Interviewer: The target is a rhodanese-like domain-containing protein from a Pseudobdellovibrionaceae bacterium.

Its sequence is: MTSDFSLREIGGFQFENLIRNRIPFLLFNLGADTKGLFPSYHQGHLERQTIQGSQDEAVIKIREAAAPAEQAIVLLSQDGRSCELVATQLEEAGYTNVYWVKGGMNSLRQEITGG

The starting binder, a nanobody, is: QVQLVESGGGLVQAGGSLRLSCAASGSIFGNNVMGWYRQAPGKERELVAAINKILVAEYADSVKGRFTISRDNAKNTVYLQMNSLKPEDTAVYYCNFNLTITRYGTRTVYDYWGKGTPVTVSS

Predicted structure:
């Protein structure tokens, strides 16, 4: 028997819970507009854990931040595209704890604000 | 190779609680999801709960609100707290370790299973 659950792609409510529960992670932002996503207390926390860059820069910037191999990394794009490709690149570079937001900022903002 | 050691099963009256544990060891390098499946006599094995390394969890509808999955990443150990147990929860409970390794642009998925721990809920 094989399991079907990878749980590497996470929904907007699950992402919000990471912030609310202060689960440690780095956000690698692939150009999404994250302004005003959370109230000031949570927004500041998110911004301090965010690295900005393009898909080509993800491995380099995460290495420059000296992230250990087991660092939880969450990828975010505006529409969810390219995140799985970038996750694959990070995994090949030795990072073992990589996730991404399903449908990107567009879906995340809709889920959190209710539409 | 990954080895899984389960514990915590047994006999309990309906309405009671049990806590299952499963420790993983061996070649656990890579992204992973740990979880619990169960199989009652004459039925197919079904998902109970799964949890990833950032503690995002999924549950079968039949156990939501009664069971809680958790994990300790430092010990590579997953737990299932089972409250408000019903006779229909009677099954052999299996620990699952789903390991994903990415090489040469390809993800390969490995499943490891525990031997199972019986849970019996009496009326």
């Amino acid at each position: 028997m094989t399991s079907d659950f990878s749980l590497r792609e996470i929904g907007g409510f699950q992402f919000e819970n990471l912030i609310r529960n202060r689960i440690p992670f780095l956000l690698f932002n692939l150009g999404a507009d994250t302004k005003g996503l959370f109230p000031s207390y949570h927004q500041g926390h998110l911004e301090r854990q965010t690295i900005q860059g393009s898909q080509d820069e993800a491995v380099i910037k995460i290495r420059e931040a000296a992230a250990p191999a087991e660092q939880a990394i969450v990828l975010l794009s505006q529409d969810g595209r390219s995140c799985e490709l970038v996750a694959t690149q990070l995994e090949e570079a030795g990072y073992t704890n990589v996730y991404w937001v399903k449908g990107g900022m567009n879906s995340l903002r809709q889920e959190i604000t209710g539409g | 190779q990954v080895q899984l050691v389960e514990s915590g099963g047994g006999l309990v009256q309906a309405g009671g609680s049990l806590r299952l544990s499963c420790a993983a060891s061996g070649s656990i390098f890579g992204n992973n999801v740990m979880g619990w499946y169960r199989q009652a006599p004459g039925k197919e094995r079904e998902l109970v709960a799964a949890i990833n390394k950032i503690l995002v969890a999924e549950y079968a509808d039949s156990v939501k609100g009664r069971f809680t999955i958790s994990r300790d990443n430092a010990k590579n150990t997953v737990y299932l707290q089972m409250n408000s147990l019903k006779p229909e929860d009677t099954a052999v409970y299996y620990c699952n370790f789903n390991l994903t390794i990415t090489r040469y642009g390809t993800r390969t998925v490995y499943d490891y299973w525990g031997k199972g721990t019986p849970v019996t809920v009496s009326s």

Numbering runs sequentially along each chain, with no antibody scheme. How does this design sit?

Designer: Every structure and binding effect here is computed, not measured. The binder's framework meets target M1 and F5, while CDR1 lies against target S6, L7, R8 and T96. CDR2 covers target L7, I10, L18 and Y99, and CDR3 reaches the target helix bearing E91 and E92. Each candidate is compared with the template, the best design so far.

Interviewer: Is R103H+Y104N harmful or helpful?

Designer: Neither, by prediction, so the template stays. In CDR3, position 103 only grazes target E92 with either side chain. Position 104 hydrogen-bonds to E92 through its backbone, which asparagine can do as well as tyrosine.

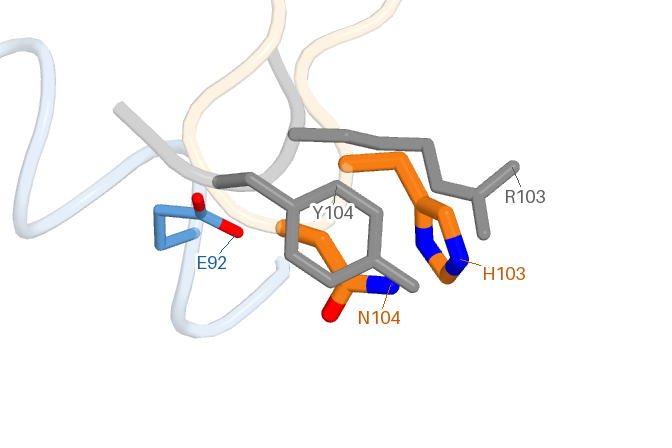
R103H+Y104N beside target E92, with old side chains gray, new ones orange and target residues blue. In every panel, a dashed line is a polar contact in that particular model; the text counts only contacts that most of the models share.

Interviewer: Hypothetically, would F29P+G30P leave this nanobody worse at holding the target, or better?

Designer: Much worse, in the model. Both original CDR1 residues only brush target T96, yet the candidate has no reliable placement. Proline restricts the backbone and lacks an amide hydrogen, so two in a row may distort the loop.

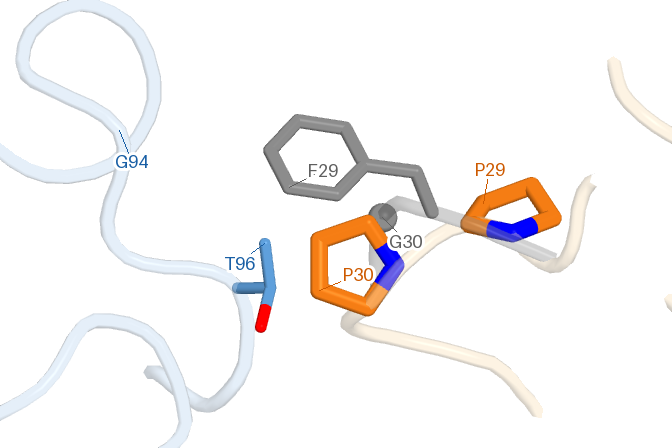
F29P+G30P overlaid on the template's pose, near target G94 and T96.

Interviewer: What consequence does K53Y+R107K have?

Designer: Predicted binding becomes far weaker. In CDR2, K53 hydrogen-bonds to target T96 and Y99, whereas tyrosine just rests against target A72 and N97. In CDR3, lysine keeps R107's salt bridge to target E91 but loses the one to E84 and the hydrogen bond to T88. Either loss could be responsible.

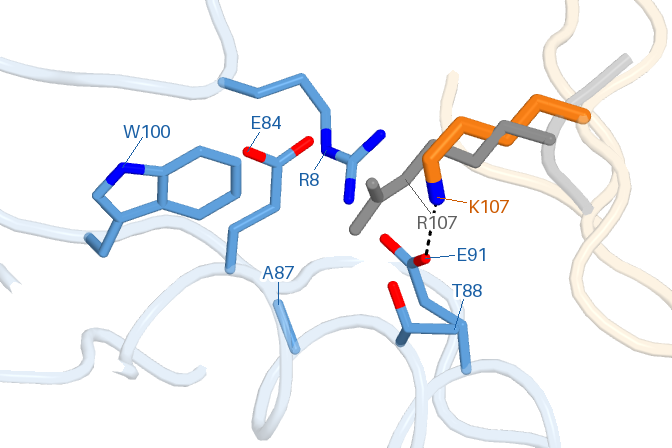
R107K with target R8, E84, T88 and E91.

Interviewer: What's the effect of N98S+T102H?

Designer: Negative, and strongly so in the prediction. CDR3 position 98 makes little contact either way. Histidine at 102 lies against the target helix but lacks threonine's hydrogen bond to E91, and binder K53 loses its backbone bond to target Y99. A small hydroxyl may suit 102, though the edits aren't separated.

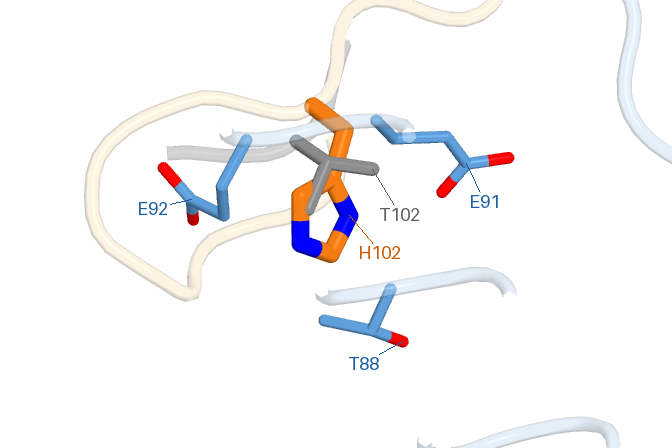
T102H with target T88, E91 and E92.

Interviewer: Could N31G+T100W weaken the interaction?

Designer: Unlikely; it is predicted to strengthen it, and this becomes the template. Glycine in CDR1 gives up N31's packing on target R8 and T96 and its backbone bond to T96. In CDR3, tryptophan replaces threonine's hydrogen bond to R8 with one to target E91, while still lying against R8. A broad ring with an NH donor plausibly suits that arginine and glutamate pair. Binder Y37, I54 and R107 also gain packing.

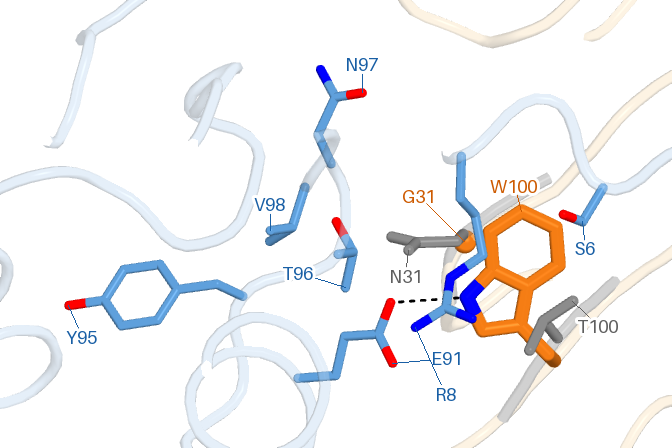
N31G+T100W with target R8, E91 and T96.

Interviewer: Is K53T+N98S a favourable change?

Designer: No, it is predicted to be very unfavourable. Threonine at 53 hydrogen-bonds to target N97 and Y99 but loses lysine's bonds to T96, perhaps for lack of reach. Serine at 98 loses a faint touch on target S3, and binder Y37 and I54 give up their new packing.

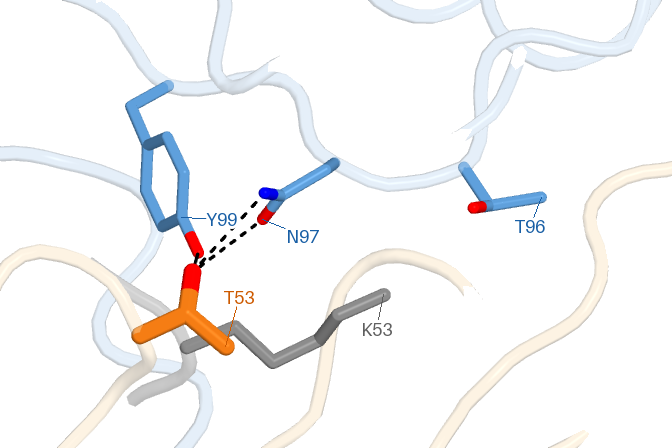
K53T with target T96, N97 and Y99.

Interviewer: Does E58K+W100T help or harm?

Designer: It harms a great deal, according to the model. CDR2 position 58 touches target L7 with either charge, so its contacts explain little. Threonine at 100 holds neither target R8 nor E91, and binder K53 lets go of target T96. I suspect the missing tryptophan, but the charge reversal may contribute.

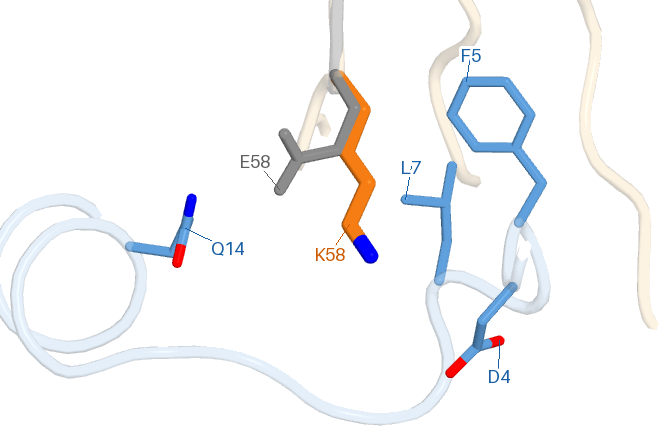
E58K with target F5, L7 and Q14.

Interviewer: Hypothetically, would V33L+V56I+N98R make this binder worse or better?

Designer: Better, as modelled, and all three edits enter the template. Leucine in CDR1 adds target F5 to valine's contacts with S6 and L7. Isoleucine in CDR2 keeps the contacts with target I10 and Q14. Where N98 only skims target S3, arginine packs against M1 and S3 and hydrogen-bonds to the backbone of T2 and F5. Its length and multiple donors seem well matched to exposed carbonyls, though the gain belongs to the trio.

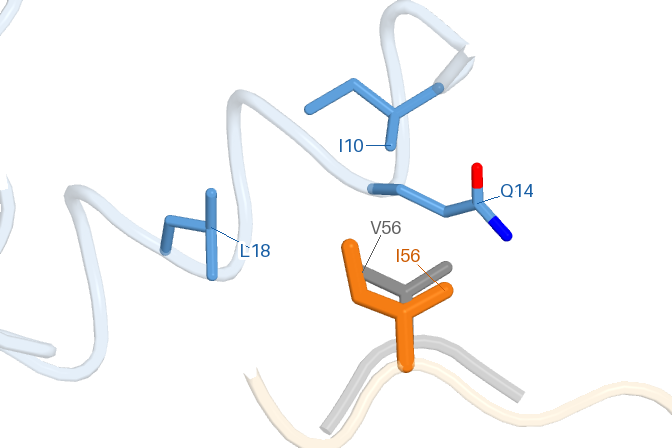
V56I with target I10, Q14 and L18.

Interviewer: What does R98I+W100D do to binding?

Designer: It weakens it sharply, by prediction. Both new residues settle against target L7, the bonds to target T2, F5 and E91 vanish, and the binder shifts position. Neither side chain can donate those hydrogen bonds, and aspartate may also be repelled by E91.

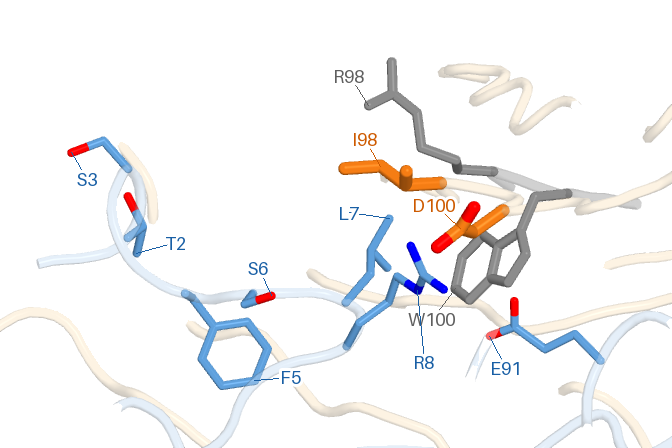
R98I+W100D with target T2, F5, L7, R8 and E91.

Interviewer: What's the effect of L33W+K53Q+I54K?

Designer: Negative, with a large predicted drop. The model cannot place this candidate with confidence, so I can only reason from the template. Tryptophan may crowd the space L33 fills beside target F5, S6 and L7. Glutamine removes the charge near target T96, and lysine puts one where I54 meets the nonpolar target L18, A72 and Y99.

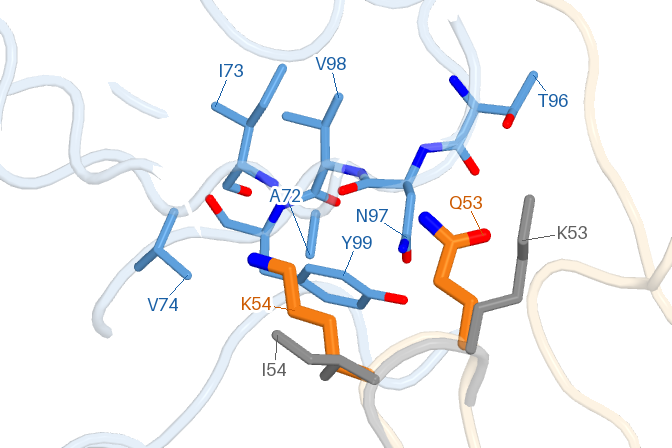
K53Q and I54K overlaid on the template's pose, near target A72, T96, N97 and Y99.

Interviewer: Might G30S+L33V+W100T weaken the interaction?

Designer: Yes, it is expected to weaken it greatly. Serine at 30 trades a faint touch on target T96 for one on E70. Valine at 33 keeps only target L7, and threonine at 100 again has no stable partner. Restoring these two smaller residues probably leaves the surface around target F5, S6 and R8 underfilled.

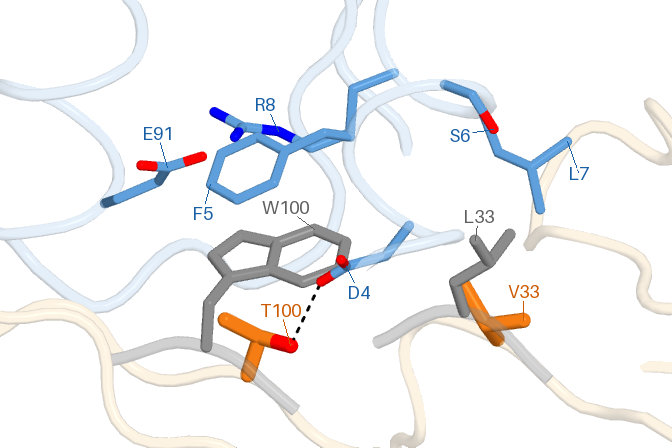
L33V and W100T with target F5, S6, L7, R8 and E91.

Interviewer: Could you say whether L33F+N52L is favourable?

Designer: It is strongly unfavourable in the prediction. Phenylalanine at 33 keeps target F5 and L7 but loses S6. In CDR2, leucine adds contact with F5 but cannot make N52's hydrogen bond to the L7 backbone. Extra nonpolar surface may be poor compensation for leaving that backbone group without its partner.

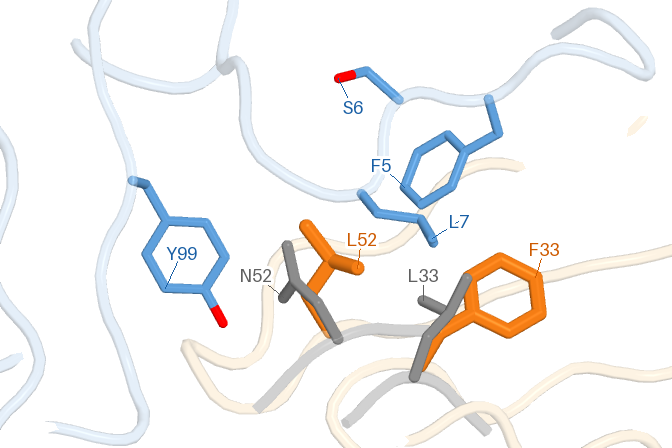
L33F+N52L with target F5, S6, L7 and Y99.

Interviewer: Is I28T+K53R harmful or helpful?

Designer: Helpful, the model suggests, and it becomes the template. CDR1 position 28 has no lasting target contact before or after. Arginine at 53 keeps lysine's contacts with target T96, N97 and Y99 and adds a bond to the T96 backbone, plausibly because it offers more donors. Binder F29 now packs against target A69 and T96, so an indirect effect of I28T is also possible. Binder I54 exchanges target A72 for I23 and loses its backbone bond to Y99.

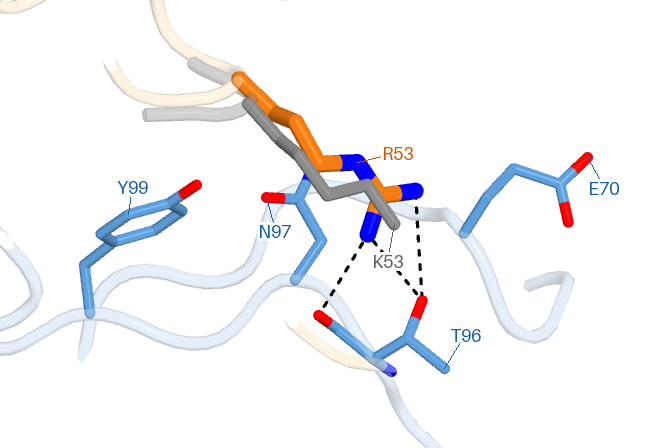
K53R with target E70, T96, N97 and Y99.

Interviewer: With G30S+R98Q, would the nanobody fare worse against the target, or better?

Designer: Far worse, as computed. Glutamine at 98 only grazes target S3, losing arginine's bonds to T2 and F5, so polarity alone seems insufficient. Serine at 30 makes only light contacts, while binder F29 leaves target A69 and T96, and binder R53 moves a backbone-directed bond from target T96 to E70.

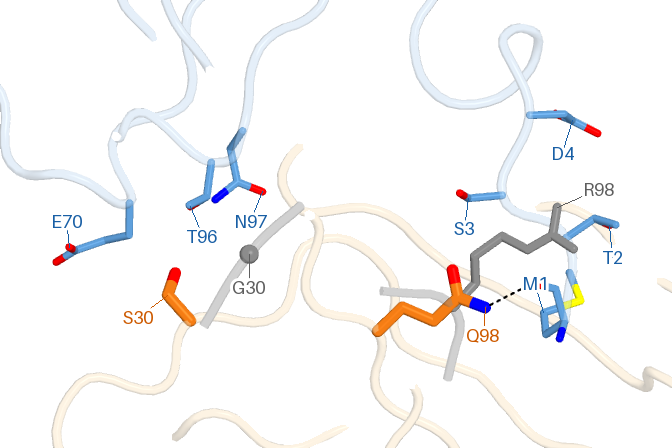
G30S+R98Q with target M1, T2, S3, E70 and T96.

Interviewer: What consequence does L33F+G105A have for binding?

Designer: Predicted binding becomes weaker. Alanine in CDR3 keeps glycine's backbone bond to target E92. Phenylalanine at 33 leaves target F5 and S6, touching L7 and R8 instead. Binder R98 gains a salt bridge to target D4, but both it and binder Y37 lose target M1. The ring may fit less well than leucine, although the alanine could matter too.

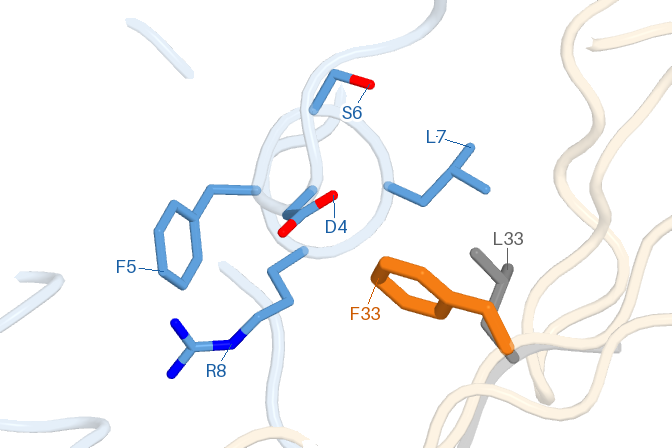
L33F with target F5, S6, L7 and R8.

Interviewer: And the effect of G30A+R98I?

Designer: Negative, by a wide predicted margin. Isoleucine at 98 only brushes target S3 and cannot replace arginine's hydrogen bonds. Alanine at 30 has no lasting contact, and binder F29 again leaves target A69 and T96. Every replacement of R98 accompanies a large drop, though always alongside another edit.

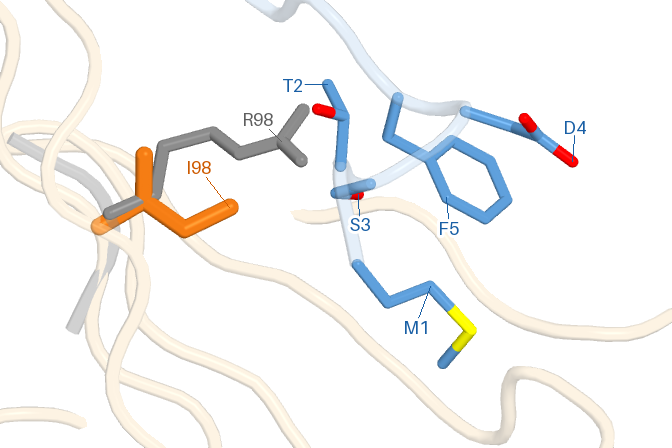
R98I with target M1, T2, S3 and F5.

Interviewer: Could I54T+T102S+R107S weaken the interaction?

Designer: Yes, a severe weakening is predicted, with no dependable pose to inspect. In the template, I54 covers target L18, I23 and Y99, T102 bonds to target E91, and R107 reaches target S3 and R8. All three replacements are smaller and may strip support from separate patches at once.

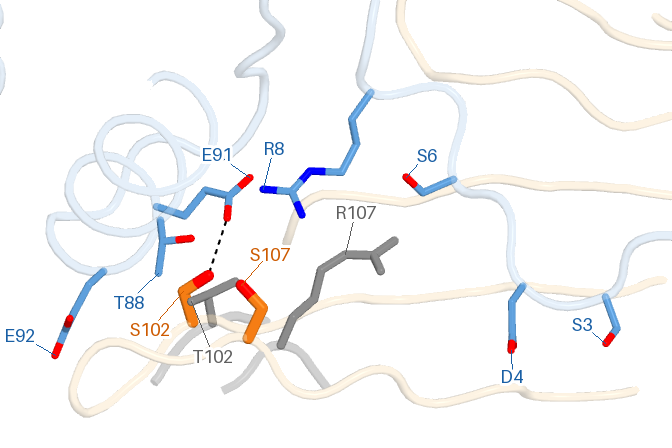
T102S and R107S with target S3, R8, E91 and E92.

Interviewer: Which design comes out best overall?

Designer: The one carrying I28T+N31G+V33L+K53R+V56I+N98R+T100W. It is predicted to bind far better than the start, with a confidently modelled interface.

Its sequence is: QVQLVESGGGLVQAGGSLRLSCAASGSTFGGNLMGWYRQAPGKERELVAAINRILIAEYADSVKGRFTISRDNAKNTVYLQMNSLKPEDTAVYYCNFRLWITRYGTRTVYDYWGKGTPVTVSS

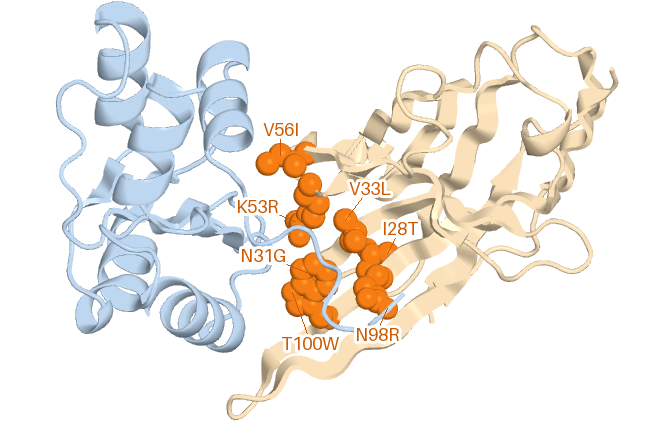
The whole final complex, with the target pale blue, the binder pale orange and side chains that differ from the start as orange spheres.

Interviewer: What does this target want from a binder?

Designer: The predictions favor long hydrogen-bond donors at two loop sites: binder R98 for the backbone of target T2 and F5, and binder R53 for target T96. They favor tryptophan at binder 100, spanning target R8 and E91, and small polar side chains at binder 52 and 102, for the target's L7 backbone and E91.

Around those, they favor medium-sized aliphatic residues: binder L33 against target F5 through L7, and binder I54 and I56 over target I10, L18 and I23. Binder 103 and 104 tolerate the one change tried at each.

They disfavor prolines at binder 29 and 30, aromatics at 33, charge or polarity at 54, and replacing R98, W100 or the basic residue at 53. Since every candidate combines edits, these preferences remain inferences.